Substitutions in a nanobody directed against an Hpt domain-containing protein

The target was an Hpt domain-containing protein from a Chloroflexota bacterium.

Target sequence: MPLDHSALEKYREFMGEDADAFIADLVQTFLTSAPKALEEMKTLLASEKRAEFVRAAHTLKSNSATVGANELRQLCEMMERQGNTVDAAALGTLLAQAVQEYQQAQNDLKALLGK

Starting nanobody, numbered sequentially along the chain: DVQLVESGGGLVQAGGSLRVSCAASGRTSDLGGMGWFRQAPGKEREFVAAINLLSGNTYYADSVKGRFTISRDSAKNTVYLQMNSLKPEDTAVYYCAASRSFADIIRSRKLPEFYWGQGTQVTVSS

All structures and binding outcomes described here were predicted computationally rather than measured.

1. The first variant, I106V/R107M, gave a predicted gain over the starting nanobody. In CDR3, R107 had packed against target Y11 and hydrogen-bonded to it, whereas M107 lay against target K10, Y11 and F14. V106 kept the contact with target F22 and exchanged F14 for M15. Elsewhere, binder D30 gained a salt bridge to target R55, and binder S101 lost its hydrogen bond to target N63. A flexible, uncharged methionine may suit aromatic rings beside a lysine better than arginine does, although neither substitution was tested alone. This variant became the template, the best design so far and the basis for further changes.

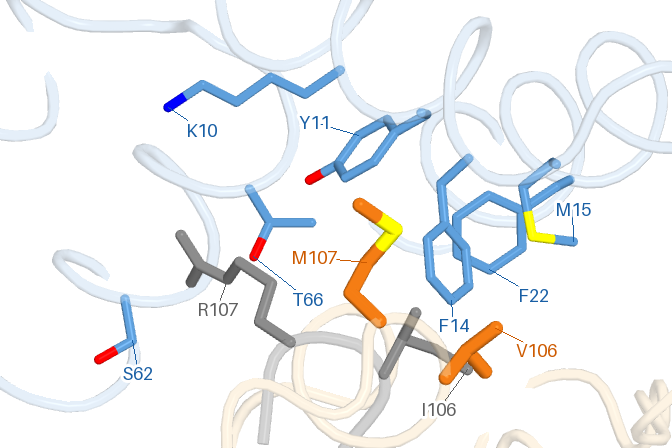
I106V/R107M beside target K10, Y11, F14, M15 and F22, with old side chains in gray, new ones in orange and target residues in blue. Here and below, any dashes link polar atoms that lie close in one sampled model; only those that persist from model to model count as bonds in the text.

2. For binding to the target, D30E/R100G/F102W was predicted to be harmful. E30 in CDR1 preserved the salt bridge to target R55, and W102 in CDR3 retained target F22 and L26 while also reaching D25. Binder R100 had rested on target H58 and T59 and hydrogen-bonded to the latter, but glycine only grazed target N63. Removal of the arginine or the added bulk of tryptophan could account for the decline, and the template was retained.

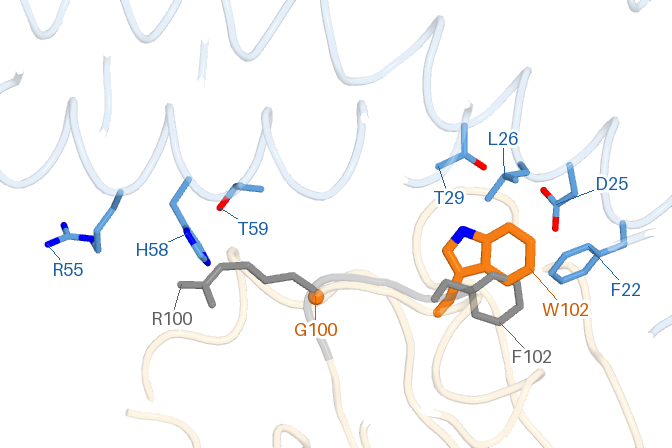
R100G and F102W with target F22, D25, L26, H58 and T59.

3. Taken together, F102D/V106P/M107P appeared to disfavor predicted binding strongly. These CDR3 positions had covered a largely hydrophobic target surface comprising K10, Y11, F14, M15, F22 and L26. The nanobody now docked differently, with no stable partner for D102 and both prolines merely brushing target R73. A carboxylate is costly to bury and proline restricts the backbone, so the loop probably lost both suitable chemistry and shape. The variant was discarded.

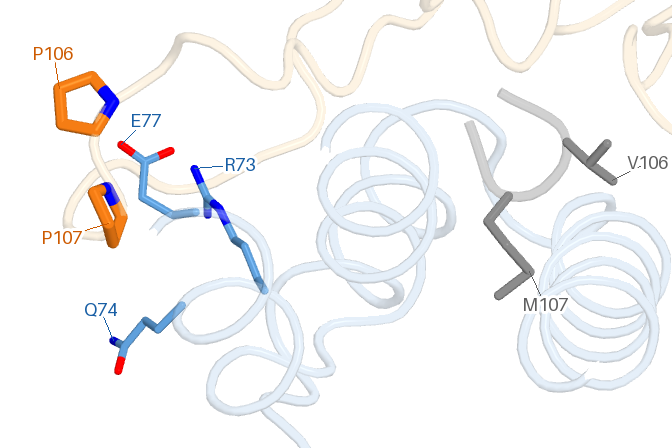
V106P and M107P near target R73, Q74 and E77, with the old binder superimposed on the new pose.

4. The verdict on L54I/N57S was a predicted gain. In CDR2, I54 packed against target T29 as leucine had, while S57 kept the hydrogen bond to target D25 without the additional packing made by asparagine. The shorter serine may have reached the carboxylate with less crowding, but such similar contacts did not clearly explain the improvement. Both substitutions entered the template.

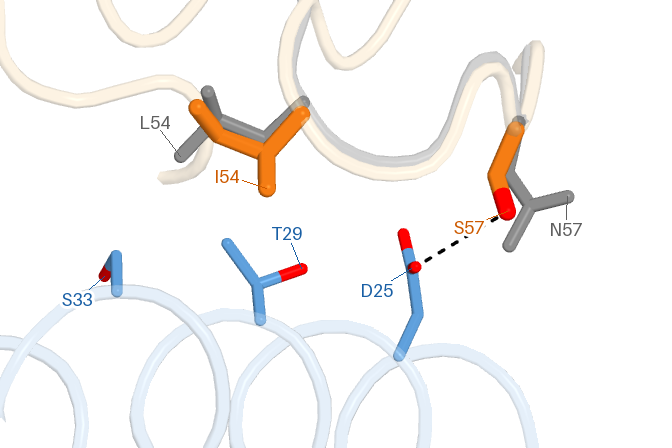
L54I/N57S with target D25, T29 and S33.

5. In the model, S57V/S101Y was very harmful to binding. V57 still touched target D25 but could not hydrogen-bond through its side chain. Binder S101 had only skimmed target S62 and T66, whereas tyrosine bonded to H58 and lay against T59 and S62. Binder R100 meanwhile lost target H58. The new contacts may have been outweighed by placing a nonpolar group against the target carboxylate, or the large ring may itself have disturbed CDR3. Neither substitution was kept.

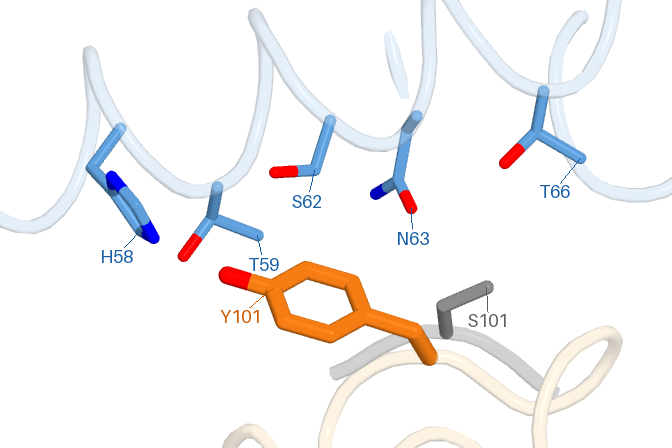
S101Y among target H58, T59, S62, N63 and T66.

6. As a pair, N52H/F102M weighed heavily against predicted binding. N52 in CDR2 had hydrogen-bonded to both target D25 and T29, while histidine simply rested against T29. Binder F102 had packed against target F22, but methionine made only glancing contact with F22 and L26. Loss of the asparagine's well-placed amide was a plausible cause, although this variant could not separate the two effects. The template was unchanged.

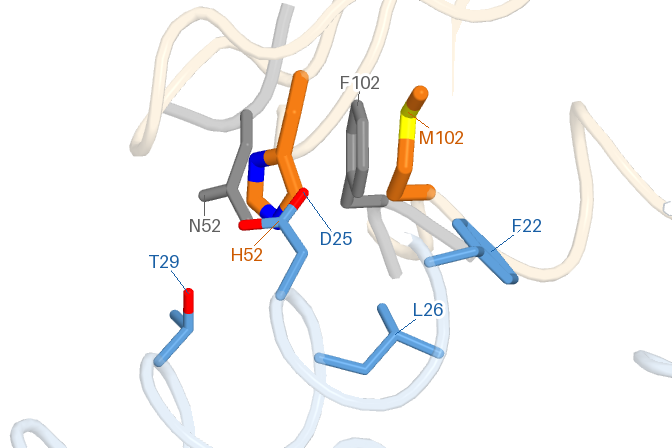
N52H/F102M beside target F22, D25, L26 and T29.

7. Evaluation of S55T/Y59H returned a neutral prediction. In CDR2, T55 preserved the hydrogen bond to target D25 and added packing against D25 and T29. H59 stayed on target M15 but lacked the tyrosine's contact with F22 and its bond to D25. Either those interactions were dispensable or the added packing compensated for them. The substitutions were not carried forward.

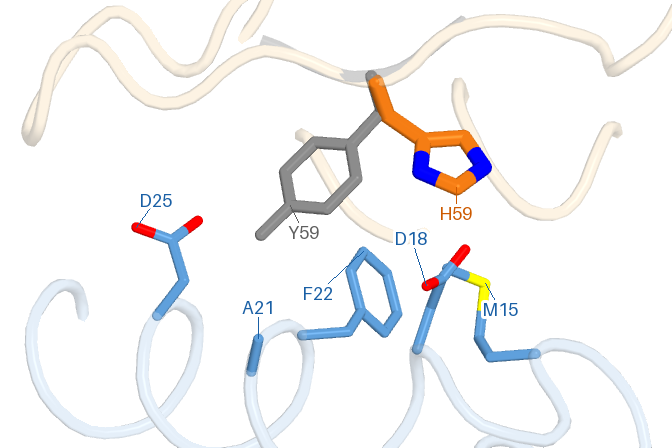
Y59H with target M15, D18, F22 and D25.

8. For target binding, Y59D/S101E was computed to be detrimental. Binder E101 formed hydrogen bonds with target S62, N63 and T66, a region that serine had scarcely reached. D59, however, gave up target F22 and D25 and only brushed M15, with which binder V106 also lost contact. Uncovering hydrophobic surface and bringing a negative charge toward target D18 and D25 may have cost more than the new bonds supplied. The template was retained.

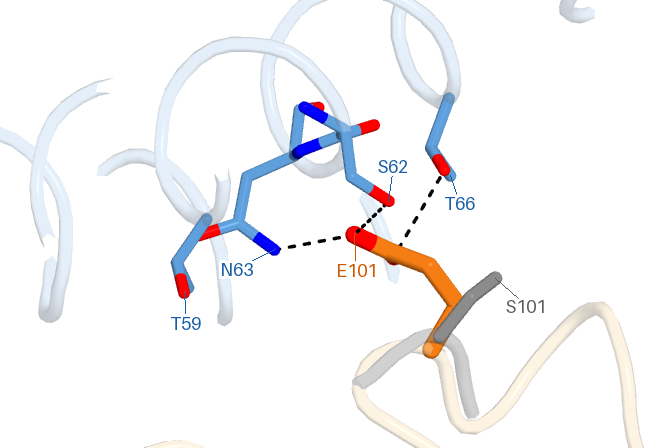
S101E beside target T59, S62, N63 and T66.

9. In combination, S55D/S57V appeared to impair modelled binding severely. Both binder serines had hydrogen-bonded to target D25, which now faced a like charge from D55 and a nonpolar side chain from V57. Binder Y59 lost its bond to the same residue. As in variant 5, the result suggested that this carboxylate needs hydrogen-bond donors to replace the water displaced on binding. The variant was set aside.

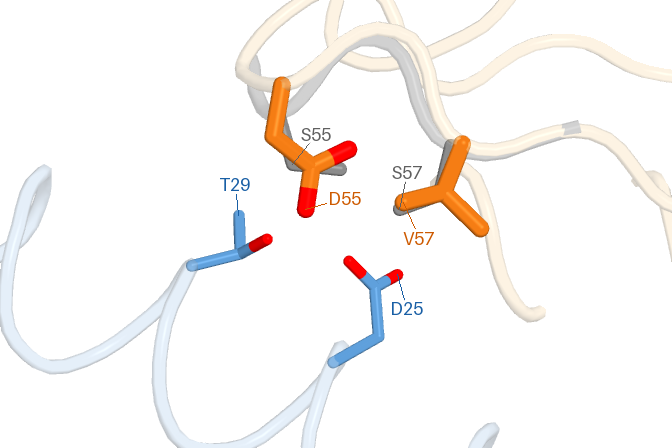
S55D/S57V with target D25 and T29.

10. The computed verdict on R27Y/I54N was a loss. Y27 in CDR1 kept the packing against target R55 while removing the close approach of two positive charges. N54 remained against target T29, as isoleucine had. The contacts offered no clear explanation, although a polar amide may be less suited than an aliphatic side chain to covering the threonine's methyl group. The template stood.

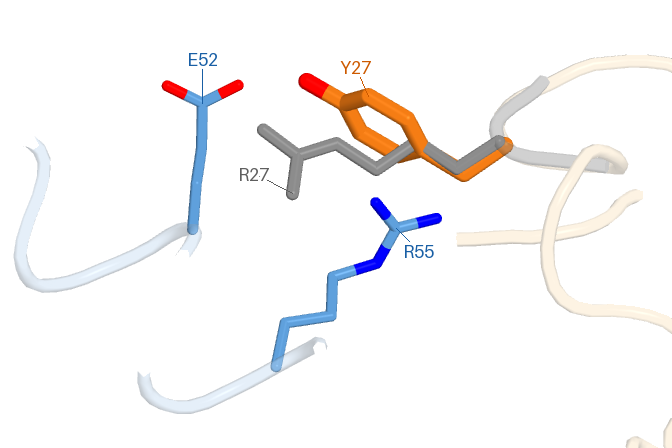
R27Y near target E52 and R55.

11. Binding was predicted to suffer from S57T/Y59M. Binder T57 kept the hydrogen bond to target D25 and also packed against it, while M59 retained target M15 and F22 but made no bond to D25. Threonine is branched near the backbone, like the valine tried earlier, and may have crowded position 57. Loss of the aromatic ring at 59 was another possible cause. Neither change was adopted.

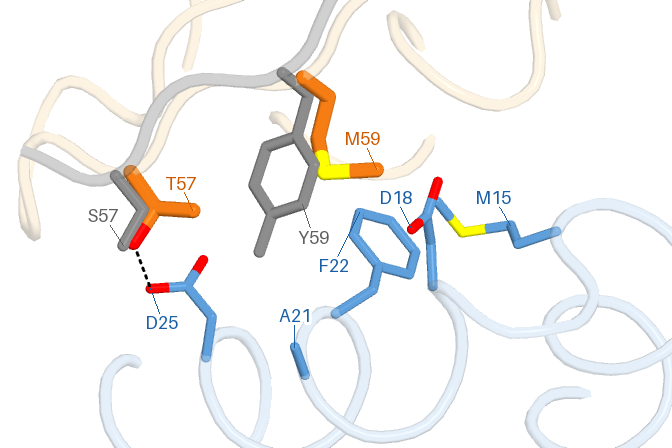
S57T/Y59M beside target M15, D18, F22 and D25.

12. Considered as a set, R100Q/F102Y/A103V appeared to disfavor computed binding. In CDR3, Q100 hydrogen-bonded to target H58 but lost the arginine's packing there and its hold on T59. Y102 touched target L26 as well as F22, and V103 added target F22 and T66 to the alanine's Y11 and L26. Binder Y59 shifted from target F22 and D25 toward D18. Losing the long arginine, or overfilling the space at 103, may have offset the broader hydrophobic contact. The template was kept.

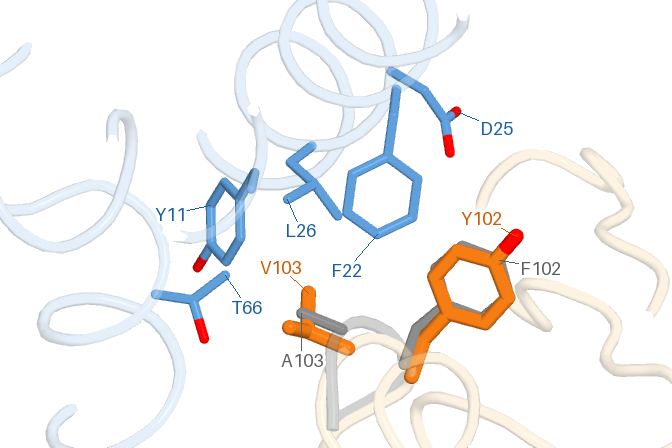
F102Y and A103V among target Y11, F22, L26 and T66.

13. Assessment of S101A/F102Y/P112E yielded a predicted gain. Binder Y102 again extended from target F22 to L26, and the unchanged A103 now reached F22. A101, like serine, made only marginal contact, and position 112 had no persistent target partner before or after. Binder Y59 left target F22 and D25 to hydrogen-bond with D18. No single substitution could be credited, but the result implied that F102Y was not the main liability in variant 12. This variant became the template.

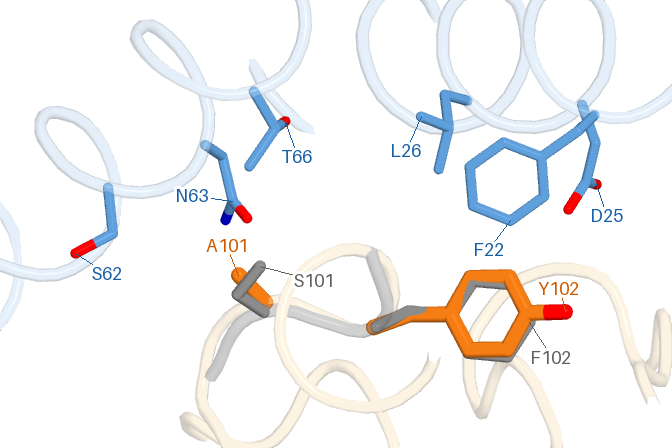
S101A and F102Y with target F22, L26, N63 and T66.

14. For binding to the target, S55Y/A101S was predicted to be highly damaging. Binder Y55 lay against target Q28 and gave up the serine's hydrogen bond to D25. The restored S101 only grazed target T66, and binder A103 lost target Y11. Because earlier templates had accommodated serine at 101, the likelier cause was the replacement of a small donor at 55 with a ring too long to serve the same role. The variant was discarded.

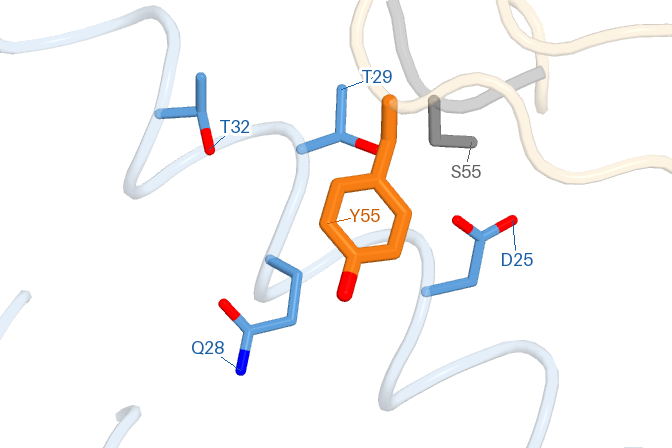
S55Y beside target D25, Q28, T29 and T32.

15. Taken together, D30N/I54L appeared neutral for modelled binding. In this template, binder D30 only lightly touched target R55 and T59, and asparagine settled against T59. L54 covered target T29, as isoleucine had. The two aliphatic residues thus seemed roughly interchangeable here, and the charge at 30 seemed unnecessary. The template was unchanged.

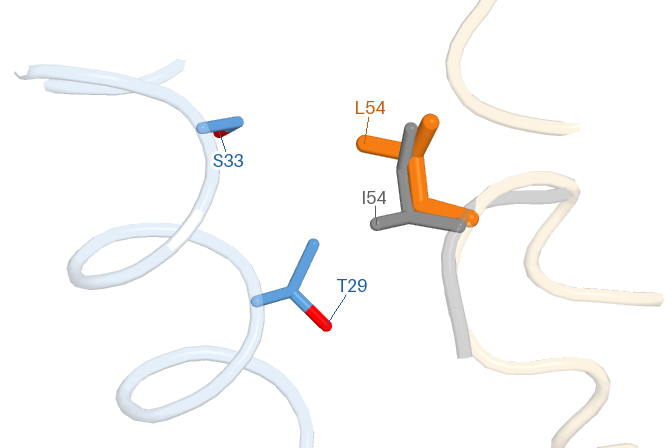
I54L with target T29 and S33.

16. The predicted verdict on R27W/D30G was likewise neutral. Binder W27 lay against target R55 without the arginine's like charge, while G30 retained only a faint contact with target T59. Tolerance of such different side chains suggested that these CDR1 positions contributed little. Neither substitution was retained.

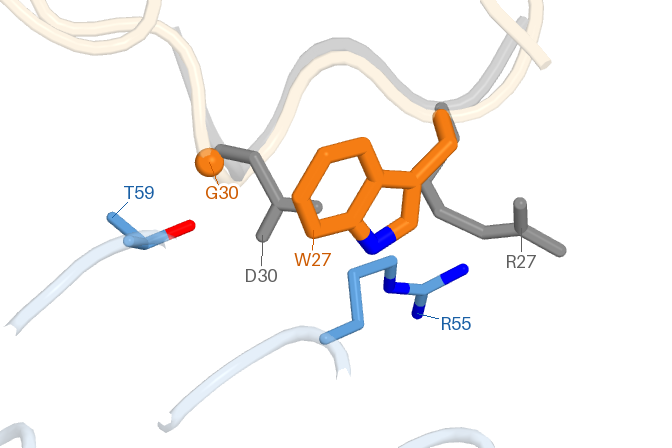
R27W/D30G near target R55 and T59.

17. For computed binding, D30E/Y102M was inconsequential. Binder E30 formed a salt bridge with target R55, while M102 kept target F22 but lost L26. Binder Y59 moved from target M15 and D18 back to F22 and D25. Methionine was therefore tolerated at 102 in this setting, possibly with help from the salt bridge, which pointed to N52H as the larger problem in variant 6. The template remained in place.

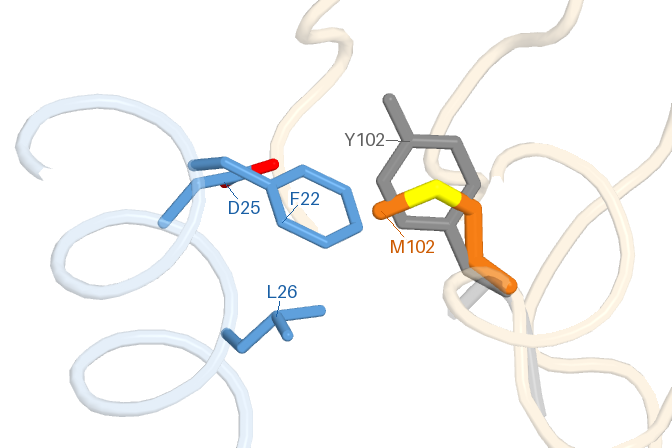
Y102M beside target F22, D25 and L26.

The best design was variant 13, which carried L54I/N57S/S101A/F102Y/I106V/R107M/P112E relative to the starting nanobody. It was predicted to bind far better than the start, and its interface was modelled with confidence.

Final sequence: DVQLVESGGGLVQAGGSLRVSCAASGRTSDLGGMGWFRQAPGKEREFVAAINLISGSTYYADSVKGRFTISRDSAKNTVYLQMNSLKPEDTAVYYCAASRAYADIVMSRKLEEFYWGQGTQVTVSS

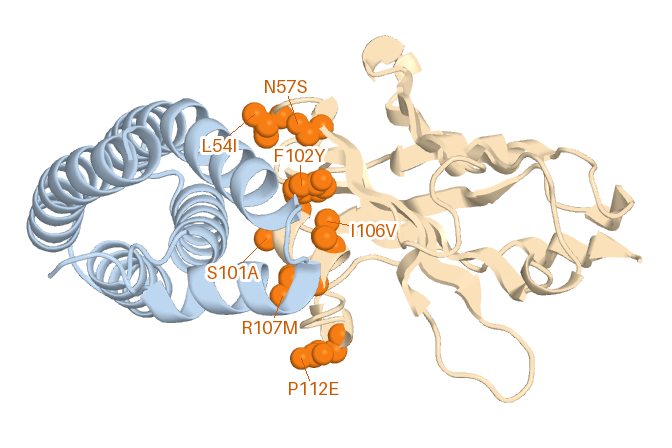
The final complex, with the target in pale blue, the binder in pale orange and side chains that differ from the start as orange spheres.

Overall, the predictions favored compact hydrogen-bond donors around target D25, supplied by binder N52, S55 and S57, with an aliphatic residue at 54 against target T29. They also favored hydrophobic CDR3 side chains over target Y11, F14, F22 and L26: tyrosine, phenylalanine or possibly methionine at 102, a small alanine at 103, valine at 106 and methionine at 107. Around these regions, the better designs retained binder R100 against target H58 and T59, an aromatic ring at 59 against target M15, and a small residue at 101. Binder K65 formed a salt bridge with target D18 in both the starting and final designs, while positions 27 and 30 were permissive.

Because substitutions were always combined, these preferences remained inferences. The predictions argued most strongly against nonpolar, acidic or bulky replacements for the donors around target D25, and against introducing aspartate and prolines into the hydrophobic part of CDR3. Additional contacts elsewhere did not rescue variants that disrupted either region.